# Substitutions in a minibinder against a bacterial SDR oxidoreductase

The target is a bacterial SDR family NAD(P)-dependent oxidoreductase.

Target sequence: MTDFTPKFDLAGKVVLVTGASRGIGRACALACAGSGADVIVGVRNKADGAELVAEIERIGRRALAVQMDATDLATVRKGVADGHAAFGRIDVLVNNVGLGPENLAENVTEEDFDLTVNVNLKGTFFTTQAVGKLMIAQKGGRIINISSQAGTVTLKGEAIYCMTKAAINHLTRCLAA

Starting binder sequence: MWIEFVVISEAAIRKIAKKLNGGREPSDEQMLLVLVFLALSEKLKGKVKEFDDEDDELLDELIEEIYEEDGETFEEEFERVR

The predicted pose of the binder on its target:
């Protein structure tokens, strides 16, 4: 056994990780693959996922990079559909799209702030919707939403987090109808 | 009903990892192992789970699930990536 000694036996499980080209998302995708999962790599530009796909394949699992650009929700819907078509199921969604433009609060323009709030909240909502519909049809799944706000404090950081939680909880209830 | 739902902030992840780390600040890699557990654990079944860094009872429940499900292996990896 290597860095992750899996006892969960996730053979046959498929995990979609968004924001997977670098950082915590990339590491999460590798860890899920190391635990026996096949992985759909959600990235803004497909080329950015190629190295990760190759590394997951070296681990012995299957992977597919799909475009999921939160500024173009059609890519999100298509990326989810393509990943589902390739693997036949999606058992876990890890939403790892960070809030906040990058870098320092003193340099954030109002436009960057508004774009980040609308895109990330909206992106998480519609990614959850697309995957949730598939999970309802397959009668099972797990959705993990991660706030990437650690170390960054915005005027609305906690409020946005709370709104995201409420919206996603409500969406989940609506999809169960 | 069919979807298990986890909402967790990075602050909550850090607090969980800090508790597992004997109260010391965790590395980024240690925080990642908590995420892997959340993605893979069968013990989080049947519920909408919201892990707020201010809800110590829920965080302690998750820590107990880590130990119950795979505590020895998790601890070995957690220390290795320190």
């Amino acid at each position: 056994m290597t860095d992750f000694t899996p006892k969960f036996d996730l053979a046959g499980k498929v995990v979609l990780v968004t924001g997977a080209s670098r950082g915590i998302g990339r590491a999460c995708a590798l860890a899920c693959a190391g635990s026996g999962a096949d992985v759909i790599v959600g990235v803004r530009n497909k080329a950015d996922g190629a190295e990760l796909v190759a590394e997951i394949e070296r681990i012995g699992r299957r992977a597919l990079a799909v475009q999921m650009d939160a500024t173009d929700l059609a890519t999100v819907r298509k990326g989810v559909a393509d990943g589902h078509a390739a693997f036949g199921r999606i058992d876990v969604l890890v939403n790892n799209v960070g809030l906040g433009p990058e870098n320092l609060a003193e340099n954030v323009t109002e436009e960057d702030f508004d774009l980040t709030v609308n895109v990330n909240l909206k992106g998480t909502f519609f990614t959850t919707q697309a995957v949730g519909k598939l999970m309802i049809a397959q009668k099972g799944g797990r959705i993990i939403n991660i706030s990437s706000q650690a170390g960054t404090v915005t005027l609305k950081g906690e409020a946005i987090y709370c709104m995201t939680k409420a919206a996603i909880n409500h969406l989940t209830r609506c999809l169960a109808a | 009903m069919w979807i298990e739902f986890v909402v967790i902030s990075e602050a909550a992840i850090r607090k969980i990892a800090k508790k597992l780390n004997g109260g010391r600040e965790p590395s980024d890699e240690q925080m990642l192992l908590v995420l892997v557990f959340l993605a893979l654990s069968e013990k989080l079944k049947g519920k909408v789970k919201e892990f707020d860094d201010e809800d110590d009872e829920l965080l302690d429940e998750l820590i107990e699930e880590i130990y119950e499900e795979d505590g020895e292996t998790f601890e070995e990896e957690f220390e290795r990536v320190r």

All the structures and binding effects here are predicted by computer, and none is measured.

1. In the starting binder, our first parent, E4 makes backbone hydrogen bonds with target G141 and I143 and a salt bridge with target R142. Which better describes the E4D design: a stronger predicted binder than the parent, or a weaker one? A much stronger one, and it becomes the parent. D4 keeps the same interactions, so the contacts alone don't explain the gain. Perhaps the shorter aspartate holds its charge against the arginine with less flexibility to give up.

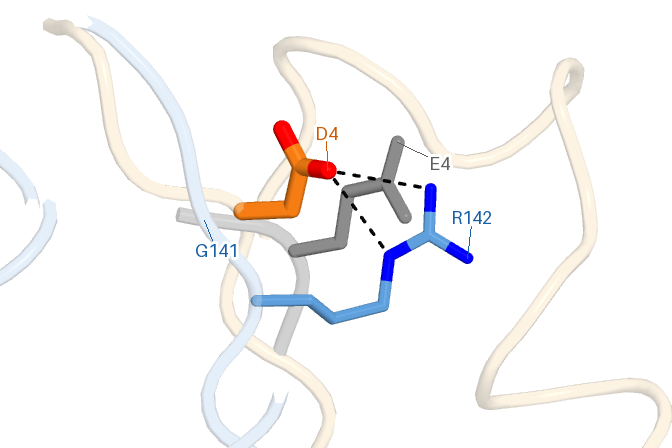
E4D beside target G141 and R142, with the old side chain in gray, the new one in orange and target residues in blue. These views use one predicted model apiece and draw its polar contacts as dashes; the discussion ignores those that don't recur across predictions.

2. Binder E50, on the second strand, only brushes target N169, while binder D52, in a loop, has no steady contact. Relative to the parent, would E50D/D52A be expected to raise or lower binding? Lower it, most likely, so the parent stays. The new contacts don't show why: D50 and its neighbor D53 form salt bridges with target R173, and A52 rests against target N169. Either substitution could be responsible, and extra salt bridges evidently guarantee nothing.

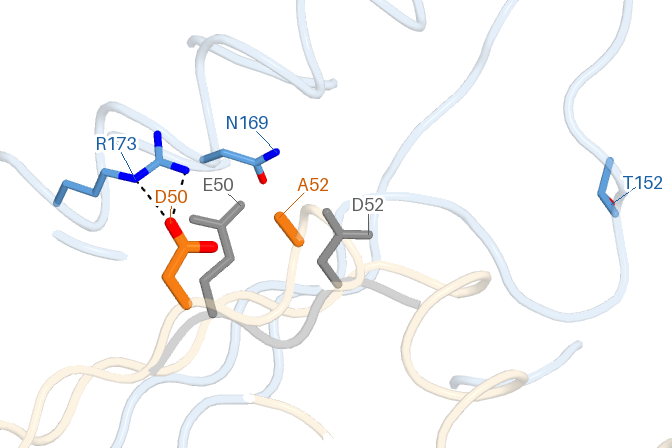
E50D/D52A with target T152, N169 and R173.

3. L44 sits in a binder loop, in glancing contact with target R142. What consequence is L44V predicted to have for binding? Binding becomes weaker, and leucine is kept. V44 actually makes fuller contact with R142, so the cost may lie within the binder, where a side chain that branches close to the backbone could suit the loop less well.

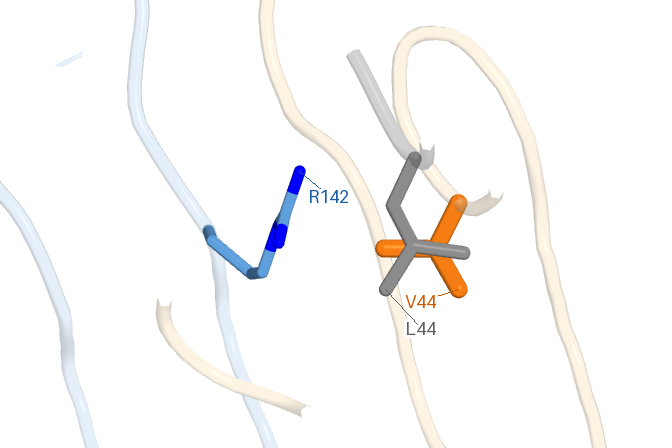
L44V next to target R142.

4. Binder S41, also in a loop, hydrogen bonds through its backbone to target R142. What is the best estimate: does S41N strengthen, weaken or preserve binding? It weakens it greatly, by this prediction, and is dropped. N41 loses the hydrogen bond and only grazes target F8 and R142, while binder V36 and F74 both lose their packing with F8. The small serine probably allows a local shape that asparagine disturbs.

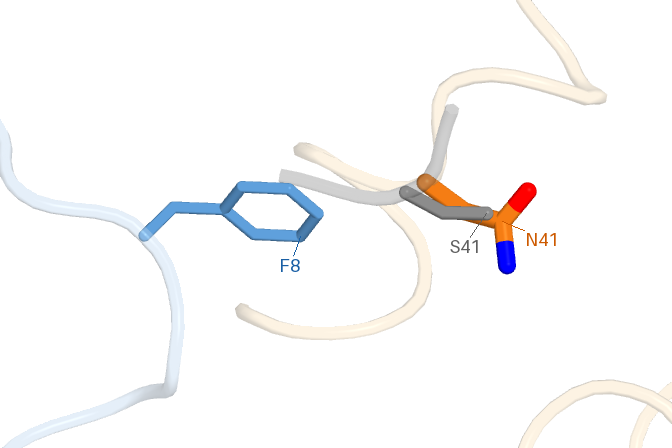
S41N near target F8, with the old binder laid onto the new pose.

5. On the binder's first strand, V6 pairs its backbone with target I143 and N145 and sets its side chain against target I144. Does the V6F design show enhanced predicted affinity over the parent? No, sharply diminished, so valine stays. F6 retains those interactions and also reaches target R142, which leaves no lost contact to blame. A plausible reading is that the ring is too bulky to sit comfortably beside the paired strands.

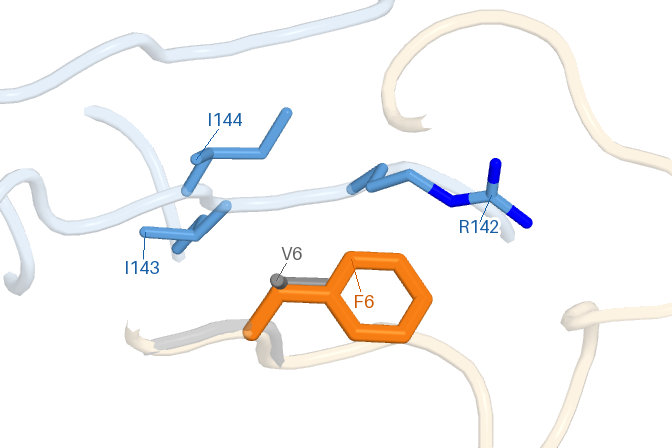
V6F alongside target R142, I143 and I144.

6. L35, on the binder's second helix, nestles against target I24, C28 and I146. Is L35Q likely to be harmful to binding? Yes, it is predicted to be very harmful, and is not kept. Q35 hydrogen bonds to the backbone of target N145 and S147, the binder shifts, and binder V6 and I8 lose their own backbone bonds to N145. A polar amide in this greasy spot seems to compete for groups that the first strand needs.

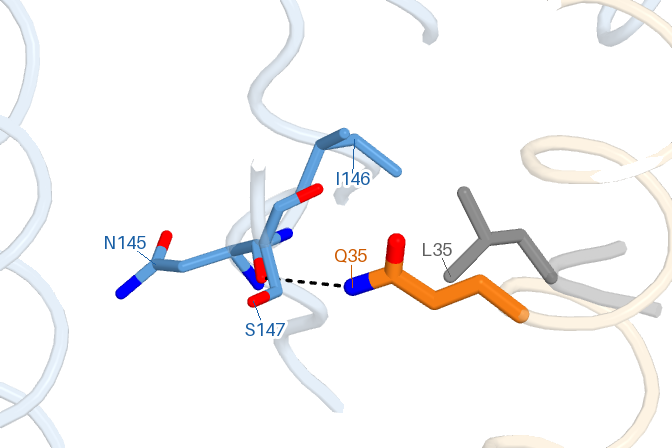
L35Q with target N145, I146 and S147, the old binder overlaid on the new pose.

7. Binder V7 lies on the first strand, lightly touching target N145 and N169. Is the V7I design predicted to be a stronger binder than the parent, or a weaker one? A weaker one, so the parent stands. I7 makes closer contact with target N169 and T172. Both are polar, and pressing more hydrocarbon against them may be a poor trade, though the contacts don't settle the cause.

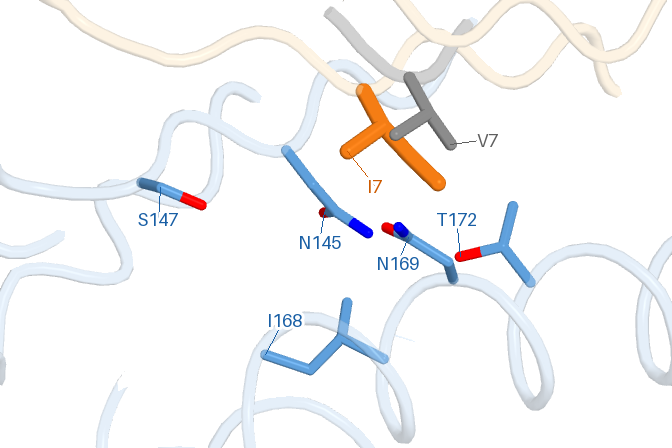
V7I among target N145, S147, I168, N169 and T172.

8. I13, on the binder's first helix, has no lasting contact with the target. Should we expect I13L to raise or lower binding relative to the parent? Raise it, most likely, and this design becomes the parent. L13 just reaches target I24, and binder L35 gains contact with target I144. Leucine and isoleucine are the same size, so the different branching probably lets the nearby hydrophobic side chains settle together better.

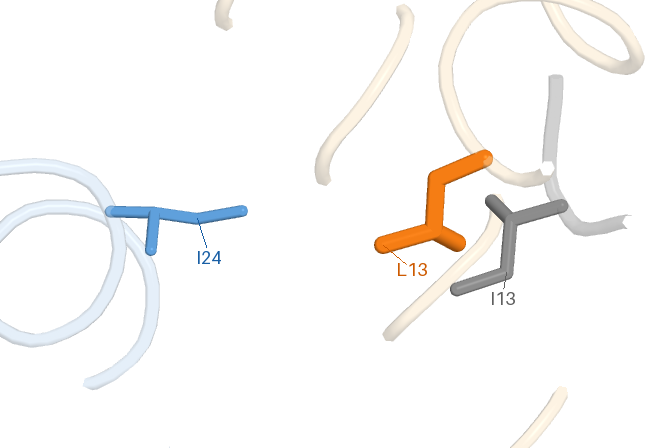
I13L beside target I24.

9. Binder L35 now lies against target C28, I144 and I146, and binder F74, on the fourth helix, leans on target F8. What does L35H/F74V do to predicted binding? It becomes far weaker, and both substitutions are discarded. The binder can't be placed reliably on the target, so there are no new contacts to read. Histidine brings polarity to a hydrophobic patch and valine removes an aromatic ring, and either or both could do the damage.

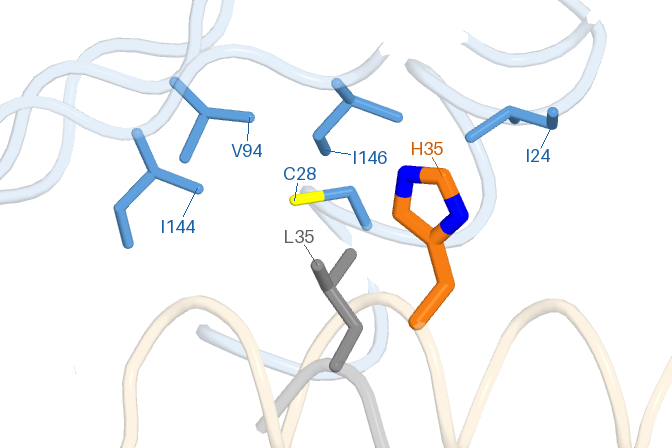
L35H with target I24, C28, V94, I144 and I146.

10. Near the start of the binder's first strand, I3 is tucked among target G132, M135, I136, I143 and L175. Is I3E estimated to strengthen, weaken or preserve binding? The prediction is a severe weakening, so isoleucine stays. E3 is left skimming target A176, binder W2 moves over to target T128, Q129 and G132, and both W2 and D4 lose their backbone bonds to target G141. The cost of burying a charge likely pulls this end of the strand out of place.

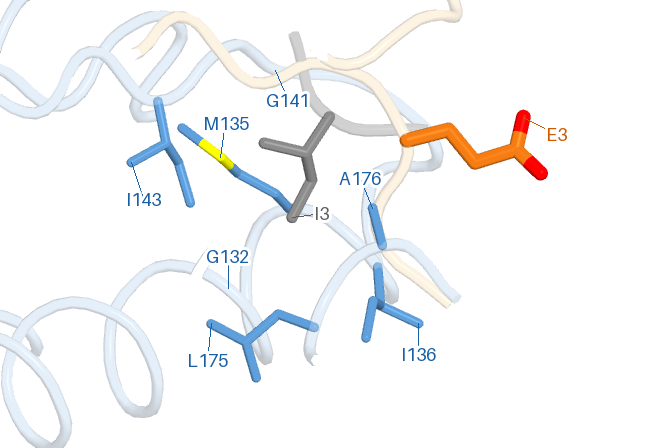
I3E with target G132, M135, I136, G141, I143, L175 and A176.

11. L40, on the binder's second helix, rests against target K7, F8 and L10. Is the computed affinity of the L40K design enhanced over the parent's? Yes, and it takes over as parent. K40 makes only light contact with target D9, L10 and R142, so tighter packing is an unlikely explanation. Lysine may better suit this partly charged surface, where D9 offers an opposite charge.

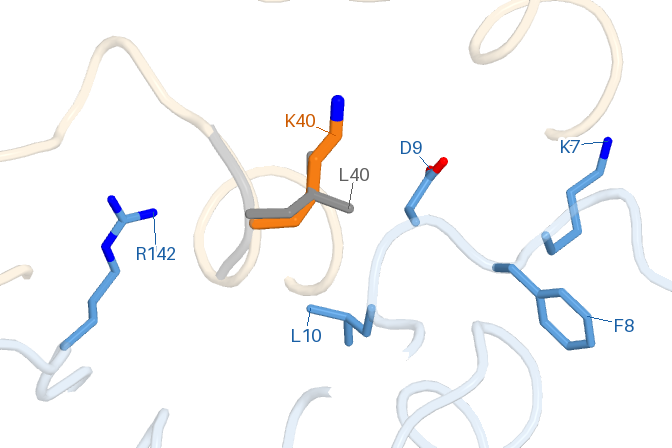
L40K near target K7, F8, D9, L10 and R142.

12. The ring of binder F5, on the first strand, meets target I143 and I168. Is F5L likely to harm binding? No, it is predicted to be neutral, and the parent is retained. L5 keeps I143 and trades I168 for target N169 and T172, while binder V48 picks up target R173. A smaller hydrophobic side chain appears to cover this surface about as well.

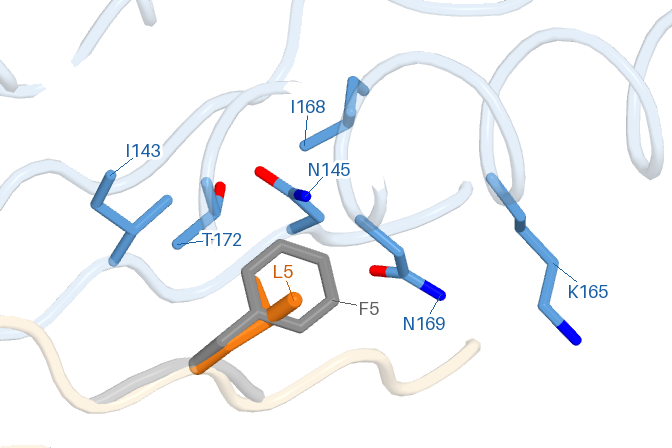
F5L with target I143, N145, K165, I168, N169 and T172.

13. In the current parent, binder V7 contacts target N145 and Y161. Binder E10, on the first helix, lies against target I24 and shares a backbone hydrogen bond with target S147. Which better describes V7L/E10W in the model: a stronger binder or a weaker one? Neither; it binds about equivalently and is not carried forward. L7 touches its partners more loosely, and W10 keeps both interactions, plausibly because neither requires glutamate's charge. The substitutions could also be offsetting each other.

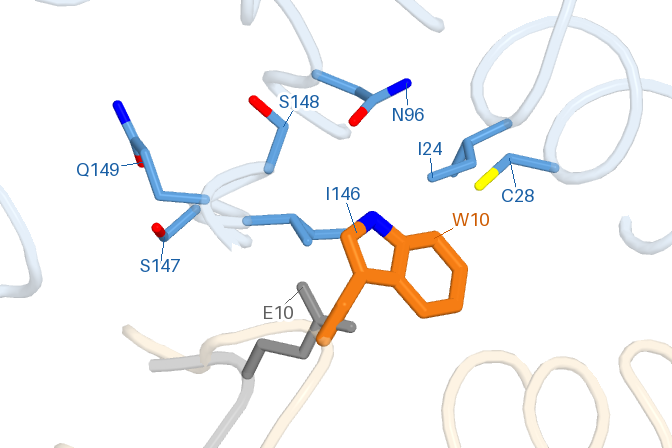
E10W with target I24, C28, N96, I146, S147, S148 and Q149.

14. M31, on the binder's second helix, makes faint contact with target I24. Would M31I be expected to raise or lower binding? Neither; it likely leaves binding much as it is, and methionine remains. I31 has no steady target contact, which suggests that the original touch contributes little in this parent.

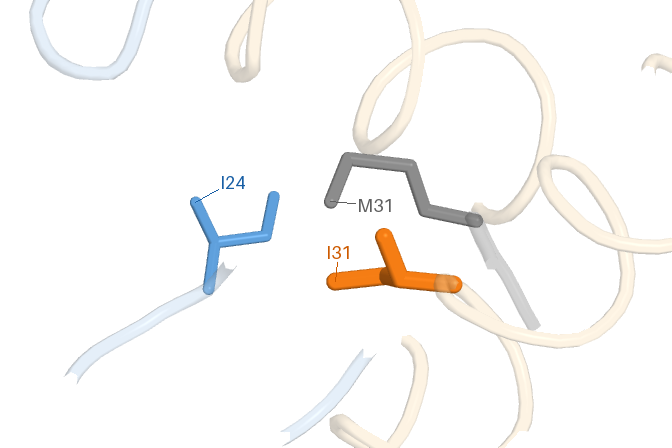
M31I near target I24.

15. V48, on the binder's second strand, only grazes target N169. What is the predicted consequence of V48S for binding? Essentially none, so the parent is unchanged. S48 makes no consistent contact with the target. This position seems peripheral enough to accept a small polar side chain.

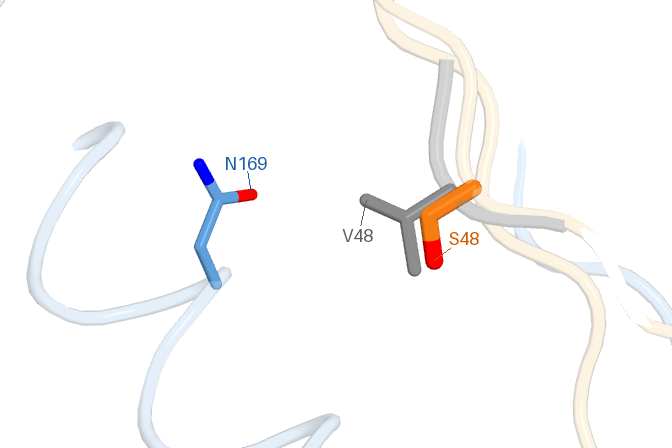
V48S near target N169.

16. On the binder's second helix, L32 sits against target A27, C28 and A31, and V36 against target L10 and A31. By our best estimate, does L32G/V36K strengthen, weaken or preserve binding? It strengthens predicted binding, and the pair is carried forward. G32 only skims its old partners, while K36 lies along target A31, C32 and S35 and hydrogen bonds to S35. Binder D28 and M31 gain contact with target I24, although binder L35 loses target I144. Removing bulk may let the helix reseat while lysine reaches a polar partner, but neither substitution can be credited alone.

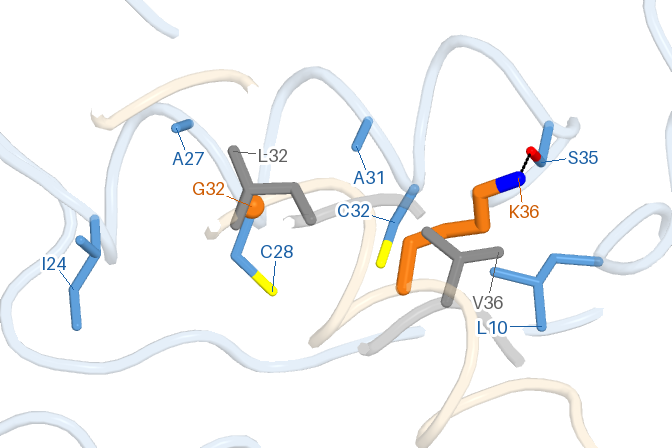
L32G/V36K with target L10, I24, A27, C28, A31, C32 and S35.

17. Binder F5 now contacts target I143, I168 and T172. Does F5W enhance modelled affinity over the parent? No, it is comparable, and phenylalanine stays. W5 keeps I143 and T172 and reaches target T128 in place of I168. As with leucine, one hydrophobic fit seems to be exchanged for another of similar value.

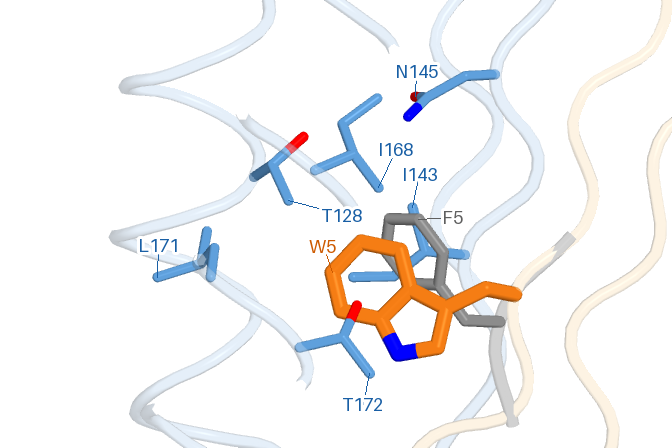
F5W with target T128, I143, N145, I168, L171 and T172.

18. In this parent, binder L35 is seated against target C28 and I146. Is L35F likely to be harmful to binding? Yes, it is predicted to be harmful, so leucine is retained. F35 adds contacts with target V94 and I144, but binder D28 comes away from target I24. The ring suits the patch chemically, yet its bulk may nudge the helix out of position.

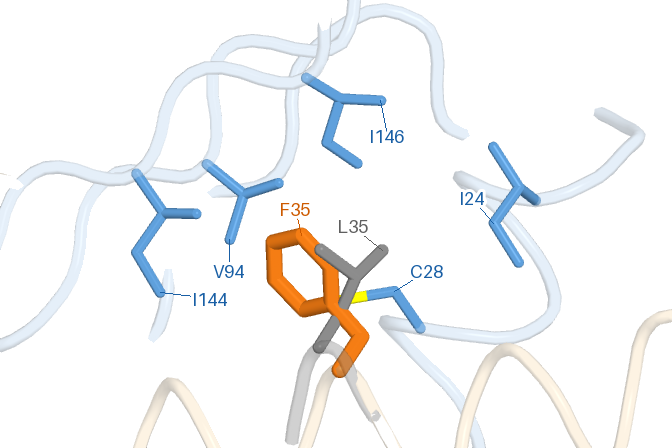
L35F among target I24, C28, V94, I144 and I146.

The best design overall is design 16, which carries E4D/I13L/L32G/V36K/L40K. It is predicted to bind far better than the starting binder, and its interface is modelled with confidence.

Final binder sequence: MWIDFVVISEAALRKIAKKLNGGREPSDEQMGLVLKFLAKSEKLKGKVKEFDDEDDELLDELIEEIYEEDGETFEEEFERVR

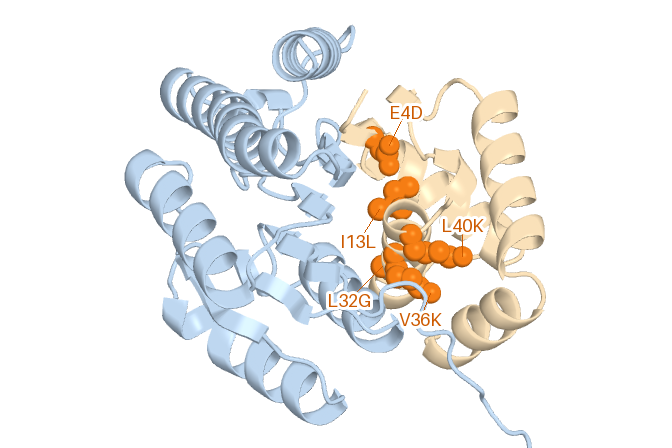
The final complex, with the target in pale blue, the binder in pale orange and side chains that differ from the start as orange spheres.

So what does this target want? The predictions favor a binder strand that pairs with the target's backbone from G141 to S147, through binder W2, D4, V6, I8 and E10. Along it, they prefer a hydrophobic side chain at position 3, aspartate over glutamate at 4 beside target R142, and a compact valine at 6. Position 5 accepts leucine, phenylalanine or tryptophan, while position 7 does better with valine than isoleucine.

The binder's second helix supplies the other main surface. Here the predictions favor leucine at 35, against target C28 and I146, over both polar and bulkier replacements. They also favor glycine at 32 together with lysine at 36, and lysine at 40, which forms a salt bridge with target D9 in the final model. Outside that helix, leucine is preferred at binder positions 13 and 44, and serine at 41, whose backbone joins those of binder L38 and A39 in holding target R142.

The changes to avoid, on these predictions, are a charge at binder position 3, a polar group at 35, a large ring at 6 or 35, and disturbance of the loop at 41. Several designs gain contacts and still lose predicted affinity, so added contact is a poorer guide than a side chain whose size and polarity fit its site and leave the backbone hydrogen bonds intact.